Designing a minibinder against ScpB

The target is the SMC-Scp complex subunit ScpB from a Gammaproteobacteria bacterium: MKLKETKCKKIIESLIFSSPNPISLKQIRDFFSNEDLSELSLQNIINEIQISYENSGVQLVKVSSGYRFQVSEDCNEWVSNFYPEKPQKYSRALMETLALIIYRQPITRTEIEAVRGVGVSSNIIKTLLEREWIKILGYKDAPGKPAIFGTTKEFLNSHNLVSLNQLPKLDDISEFSELEKRQLGLLDNEQSDSEQISSDMVDSDEYNNENIH

The starting design is a 64-residue minibinder: RRRQLRRLRRRLRRRLRKMFDELGFDDDYDDDDDDAEPTDEEIQVLEIMDFLLKKKKKLINRNR

In silico complex, binder last:
């Protein structure tokens, strides 16, 4: 039996709303396998749902593991203040450790420490593992059999990311034009030796295209 | 290029301190060594941190 597209839309919306986890396009496609719906049709239906919530207090977003509803960005602070429990907190050490794992994975704890120049507390690694933002990829064949770490889909979901490709790369930043750098606040001053127009980023060095590589 | 990296690091560190303060997160700002020579890895780590905090600022999670 073929369902009307409007009925499929309602069902998909309900499935995503009722789920504690993101729902993947594959899950939706498999669920509707007997309905002869193309992947393009499913994507169009999901886009229609997303558009219908565009000005709502909730939004349909895509993350690494699929689609989920979440509080709209402009309502987020109000909703957080209404409820007494606080969201997960970041320390700088935790963020630096996570960012380094993102950049250098697969990586061990001692390799993280070597790059940071300071020790990494076992509590930071434990916290990242408990949040399921990192996982053990394996163990290195070295004394002590140290764990090798990498990031997870849950890290991506928790940060509203579809993939690691959405993260900034050094080469992208260093290849910005002078205009783009000024717009992003990466240049202090082009007419003095400062790195941006404002004095809080001033340096005696000069920016130009030959400094990019 | 080293002068560009020093300026970028200084800018990123300032933004990170501001965002940590706005979000009520704990941070050890006093451990920064602005005189040390920046590495590409340090800059990349700071860029990733800046990006992730911007994402977190837009999404204060409930059940996420």

The binder has two helices joined by an acidic loop. Its second helix lies against a largely nonpolar target surface that includes Met95, Ala99, Ile102, Tyr103, Leu161 and Pro168. Its first helix and loop meet the target stretch from Lys89 to Arg92. Every structure and binding outcome here is computed, not measured. Each variant makes substitutions in the baseline, the best binder so far.

1. Does R14K/M49F/K56H give better predicted affinity than the starting design has? No, far poorer. Binder Met49 packs against target Met95 and Glu96, and binder Lys56 against target Tyr90, while binder Arg14 only grazes the target. The variant cannot be placed reliably. A rigid ring may fit badly where methionine can bend, but no single substitution can be blamed.

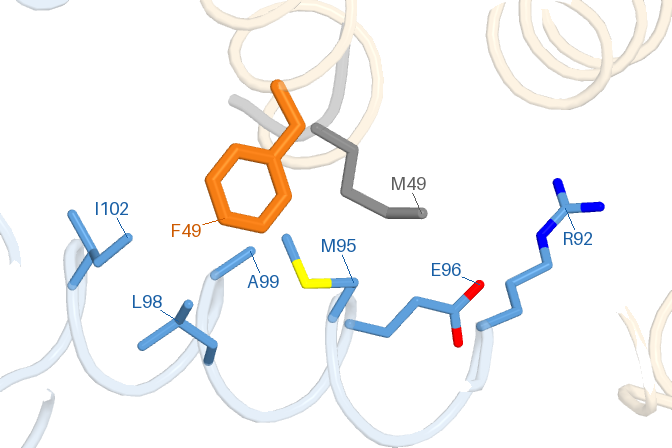
M49F near target Met95, Glu96 and Ala99, with the old side chain gray, the new one orange and target residues blue. The close-ups each come from a single predicted structure, whose polar contacts are dashed; the discussion ignores those that don't recur across predictions.

2. What does E41D/F51L do to predicted affinity? It lowers it sharply. Binder Glu41 forms a salt bridge with target Arg104, and binder Phe51 rests on target Leu161, Leu167 and Pro168. Both replacements are smaller and may fall short of these partners, though the model offers no dependable arrangement to inspect.

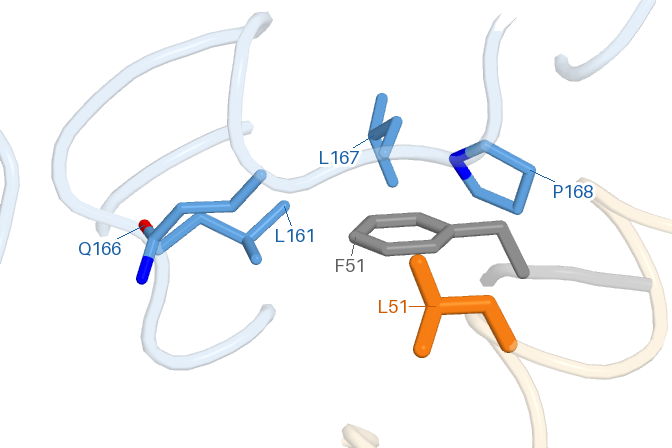
F51L beside target Leu161, Leu167 and Pro168.

3. In the model, does F25Y/E47M tighten or loosen the complex? It tightens it. Binder Tyr25 keeps the old ring's contacts with target Lys89 and Tyr90. Binder Met47 retains target Pro168 and Ile173 and adds Lys169 and Leu170, suggesting that this patch prefers a nonpolar chain to a carboxylate. Both substitutions enter the baseline.

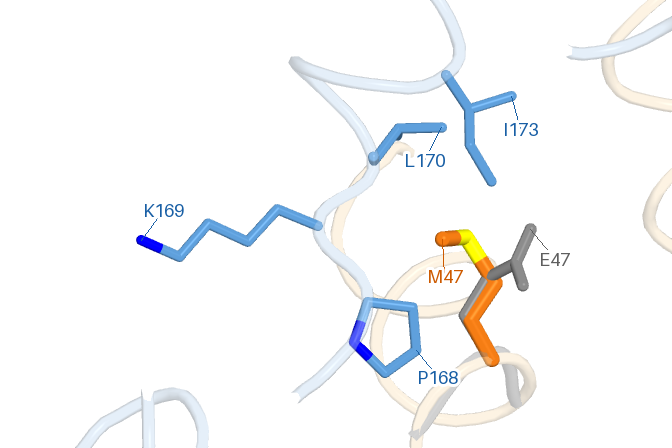
E47M with target Pro168, Lys169, Leu170 and Ile173.

4. Is the L5I/Y25E/D26E variant predicted to bind less or more avidly than the baseline? About equally, so it is set aside. Binder positions 5 and 26 make little contact before or after. Binder Glu25 stays against target Lys89 and Tyr90 and hydrogen-bonds to the latter's backbone. The binder shifts and its Leu53 leaves target Met95, perhaps cancelling the gain.

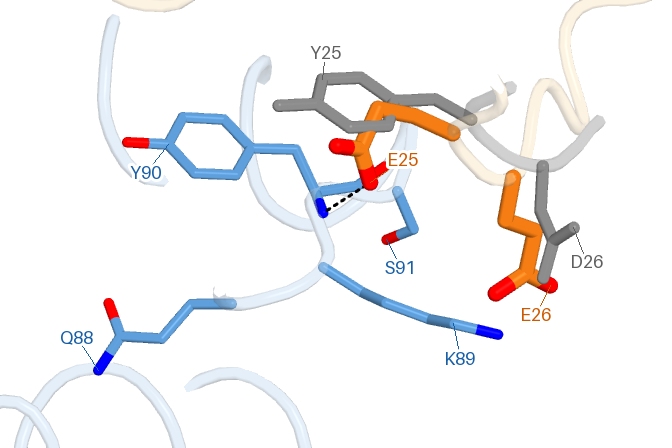
Y25E/D26E alongside target Lys89, Tyr90 and Ser91.

5. Does D26Y/E41R improve on the baseline's computed affinity? No, it is about equal, and the baseline stays. Binder Tyr26 makes backbone hydrogen bonds with target Tyr90 and Arg92, and binder Asp27 gains a salt bridge to that arginine. Binder Arg41, however, replaces attraction to target Arg104 with a like charge. These effects may offset each other.

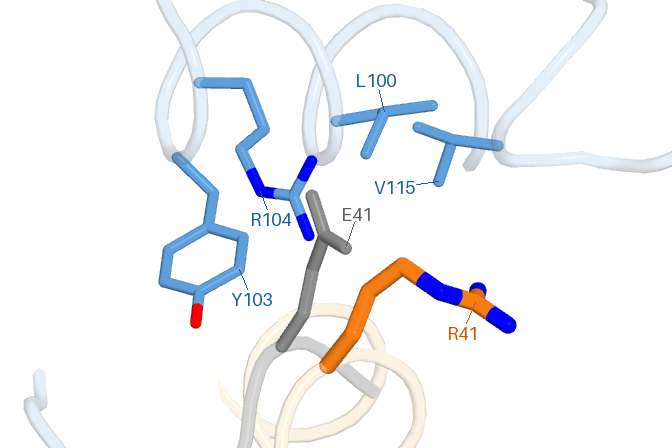
E41R near target Tyr103, Arg104 and Val115.

6. Can you tell me what R7K/V45I does to predicted affinity? It leaves it essentially unchanged, and neither substitution is kept. Binder position 7 trades a salt bridge with target Asp203 for one with Asp188, while binder Ile45 touches target Leu100 as valine does. Both substitutions preserve the side chain's character.

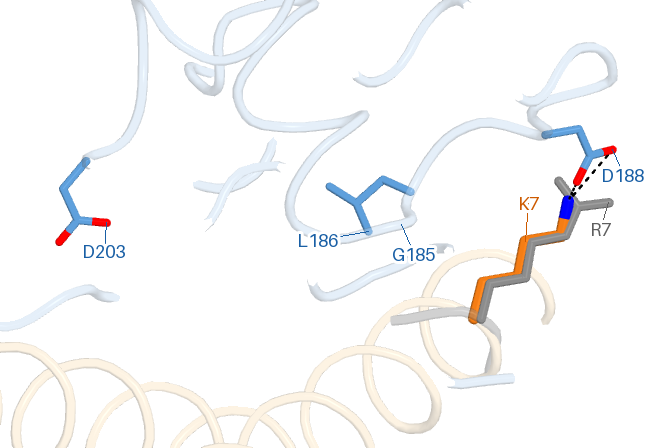
R7K with target Asp188 and Asp203.

7. Does D28E/F51I tighten or loosen the modelled complex? Neither appreciably, so the baseline stands. Binder Glu28 makes fuller contact with target Arg92. Binder Ile51 keeps target Leu167 and Pro168 but exchanges Leu161 for Leu184 as the binder moves. An aromatic ring therefore seems dispensable here, at least in this combination.

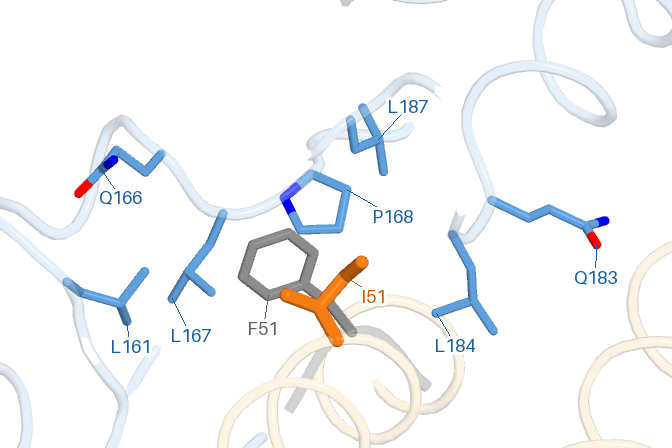
F51I among target Leu161, Leu167, Pro168 and Leu184.

8. May I ask whether L5K/K58E is expected to bind less or more avidly? About equally, and it is not adopted. Binder Lys5 has no lasting contact. Binder Glu58 brings a like charge near target Glu73 but retains the hydrogen bond to target Asn76. That bond uses the binder's backbone, which may explain why charge reversal is tolerated.

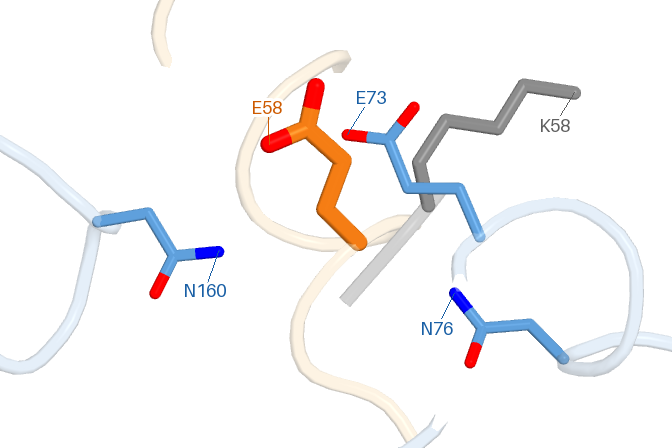
K58E beside target Glu73, Asn76 and Asn160.

9. Does F20V/Q44E/F51L give better predicted affinity than the baseline has? No, much poorer, and no reliable complex emerges. Binder Gln44 hydrogen-bonds to the backbone of target Pro168 and Leu170, and glutamate lacks its amide donor. Shrinking binder Phe20 and Phe51 may also cost packing around target Met95 and Leu161, respectively. These possible causes cannot be separated.

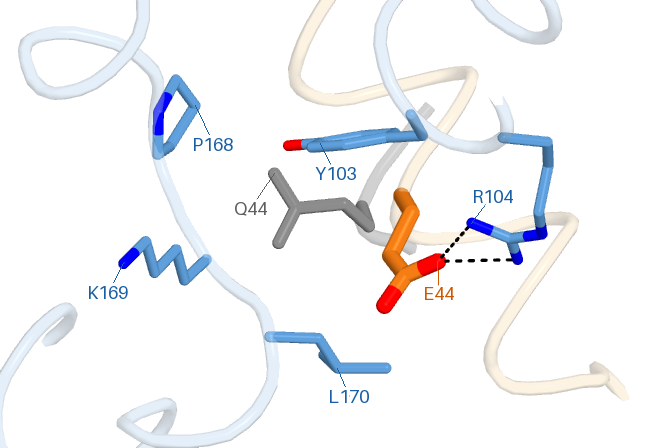
Q44E near target Tyr103, Pro168, Lys169 and Leu170.

10. What does F20L/Y29A do to computed affinity? It raises it. Binder Leu20 keeps target Arg92 but gives up Ser91 and Met95, while binder Ala29 settles against the arginine that tyrosine only brushes. The binder shifts, its Leu16 and Asp27 engage target Arg92, and its Asp28 hydrogen-bonds to target Ser91. Smaller side chains may let the loop seat better. Both substitutions are carried forward.

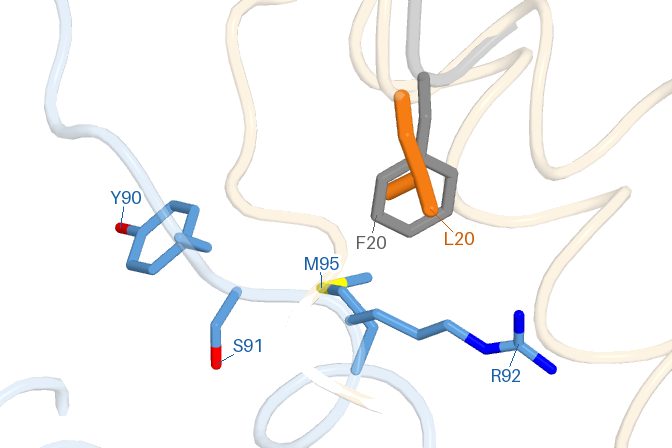
F20L with target Ser91, Arg92 and Met95.

11. In the model, does E41W/F51I/K58S tighten or loosen the complex? It loosens it greatly. Binder Trp41 loses the salt bridge to target Arg104, binder Ile51 retains only target Pro168, and binder Ser58 lacks the bond to target Asn76. Binder Asp26 also loses its backbone pairing. Since F51I is tolerated in variant 7, its effect may depend on the surrounding changes.

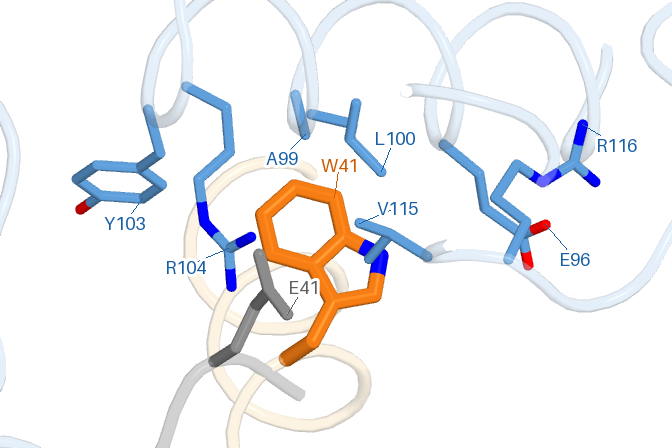
E41W among target Leu100, Tyr103, Arg104 and Val115.

12. Is I60Q/N61G/R62Q predicted to bind less or more avidly? More avidly. Binder Gln60 surrenders most of isoleucine's packing, but its previously unengaged neighbors take hold. Binder Gly61 hydrogen-bonds through its backbone to target Asn76. Binder Gln62 lies against target Gln70 and Val71, bonding to the Val71 backbone and to Asn76. Glycine's flexibility may allow this arrangement. The variant becomes the baseline.

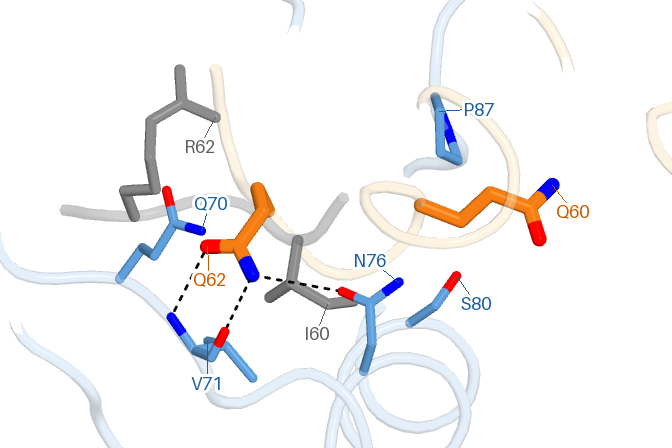
I60Q/R62Q near target Gln70, Val71, Asn76 and Ser80, with the old binder laid onto the new pose.

13. Does R15Y/L23Y give better modelled affinity? No, poorer. Neither tyrosine makes steady contact, and the original residues make little or none, so local contacts do not explain the result. The effect may be indirect: the binder shifts, its Tyr25 and Leu52 leave target Met95, and its Asp26 loses the backbone bond to target Tyr90.

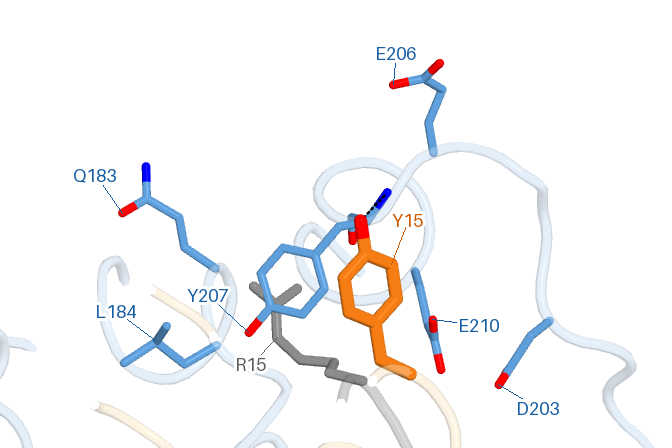
R15Y with target Gln183, Leu184, Asp203 and Tyr207.

14. Can you tell me what R11D/A29G/E41S does to predicted affinity? It leaves it about the same, so the baseline holds. Binder positions 11 and 29 lose packing against target Leu184 and Arg92, respectively. Binder Ser41 hydrogen-bonds to target Arg104, which may partly stand in for the salt bridge.

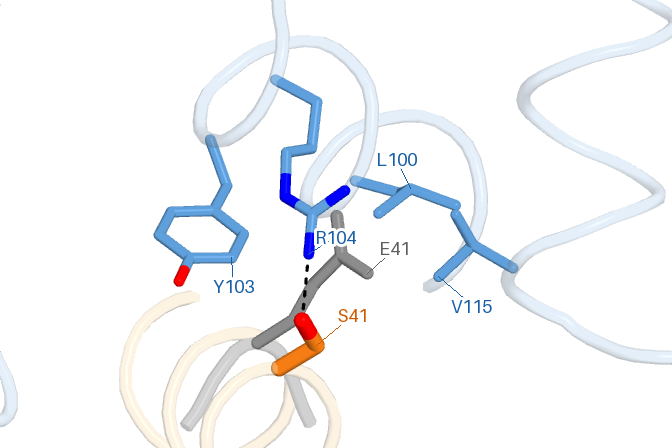
E41S beside target Tyr103, Arg104 and Val115.

15. Does R1W/L16M tighten or loosen the computed complex? Neither to any clear degree, and it is not kept. Binder Trp1 replaces an unengaged arginine and merely skims target Leu170 and Ile173. Binder Met16 meets target Arg92 as leucine does, so the variant appears to add little useful packing.

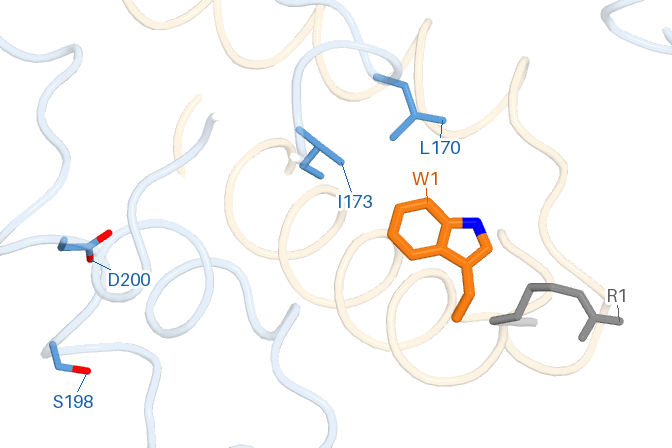
R1W with target Leu170 and Ile173.

16. Should we expect L16M/L20I/D28N to bind less or more avidly? About equally in the model, leaving the baseline in place. Binder Met16 and Ile20 preserve nonpolar contact with target Arg92. Binder Asn28 loses the bond to that residue's backbone but keeps those to target Ser91 and Ala93, suggesting that charge is not essential at this position.

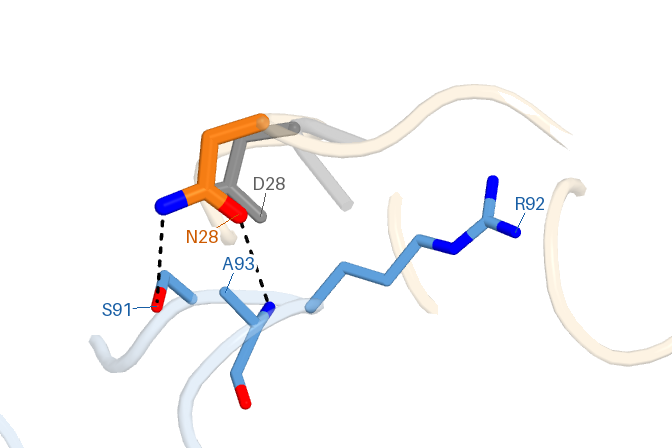
D28N alongside target Ser91, Arg92 and Ala93.

17. Does L20M/D27P/L53Y give better predicted affinity? No, far poorer. Binder Met20 and Tyr53 still reach target Arg92 and Met95, respectively, but binder Pro27 forfeits the salt bridge to target Arg92. Neighboring hydrogen bonds to target Tyr90 and Ser91 also disappear. Proline may distort the loop, though the bulkier tyrosine could also displace the binder.

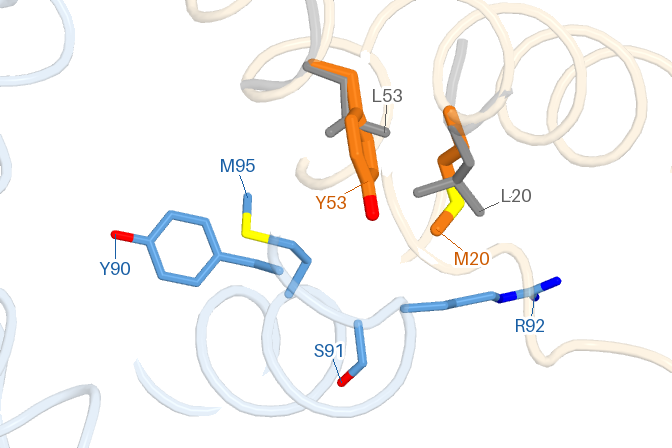
L20M/L53Y near target Tyr90, Arg92 and Met95.

18. What does R11M/G61T do to modelled affinity? It lowers it. Binder position 11 moves its contact from target Leu184 to Gln183. Binder Thr61 touches target Asn76 and Ser80 but lacks glycine's backbone bond to Asn76. A branched side chain may hinder the required backbone shape, although its effect is not isolated.

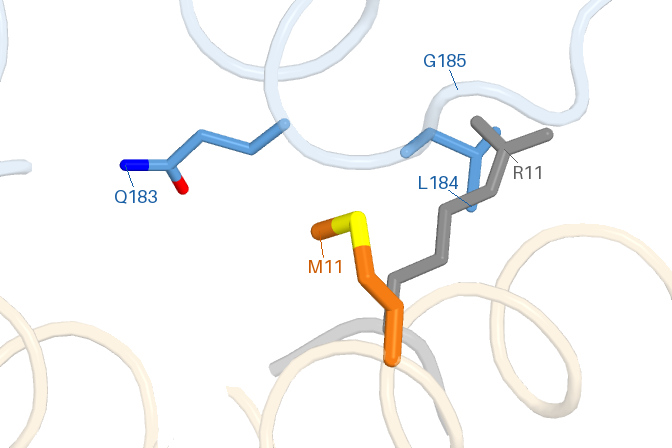
R11M beside target Gln183, Leu184 and Gly185.

The best design overall carries F20L/F25Y/Y29A/E47M/I60Q/N61G/R62Q, from variants 3, 10 and 12, and is predicted to bind far better than the start: RRRQLRRLRRRLRRRLRKMLDELGYDDDADDDDDDAEPTDEEIQVLMIMDFLLKKKKKLQGQNR

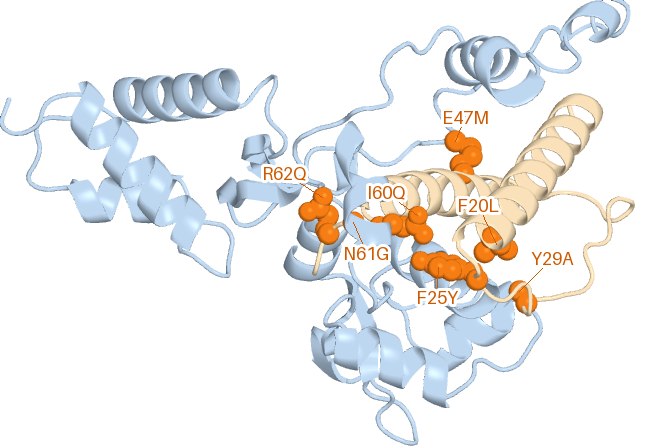
The whole final complex, with the target pale blue, the binder pale orange and side chains that differ from the start as orange spheres.

The predictions favor a nonpolar face on the binder's second helix. Binder Val45, Ile48, Met49, Leu52 and Leu53 cover the target surface around Met95 to Ile102, while binder Met47 and Phe51 meet the patch around target Pro168. Binder Gln44 supplies an amide for the nearby target backbone. Binder Glu41 pairs with target Arg104, although variants with serine or arginine there hold level.

Around target Tyr90 to Ala93, the models favor a binder with leucine at 20, tyrosine at 25, backbone pairing at 26, an acid at 27, a hydrogen-bonding side chain at 28 and a small residue at 29. Near target Val71 and Asn76, they favor a flexible, polar binder tail with Gly61 and Gln62.

Because every variant combines substitutions, the warnings are tentative. The predictions argue against disturbing the binder's loop backbone or placing proline at 27, aspartate or tryptophan at 41, glutamate at 44, aromatic rings at 49 or 53, leucine at 51 or threonine at 61.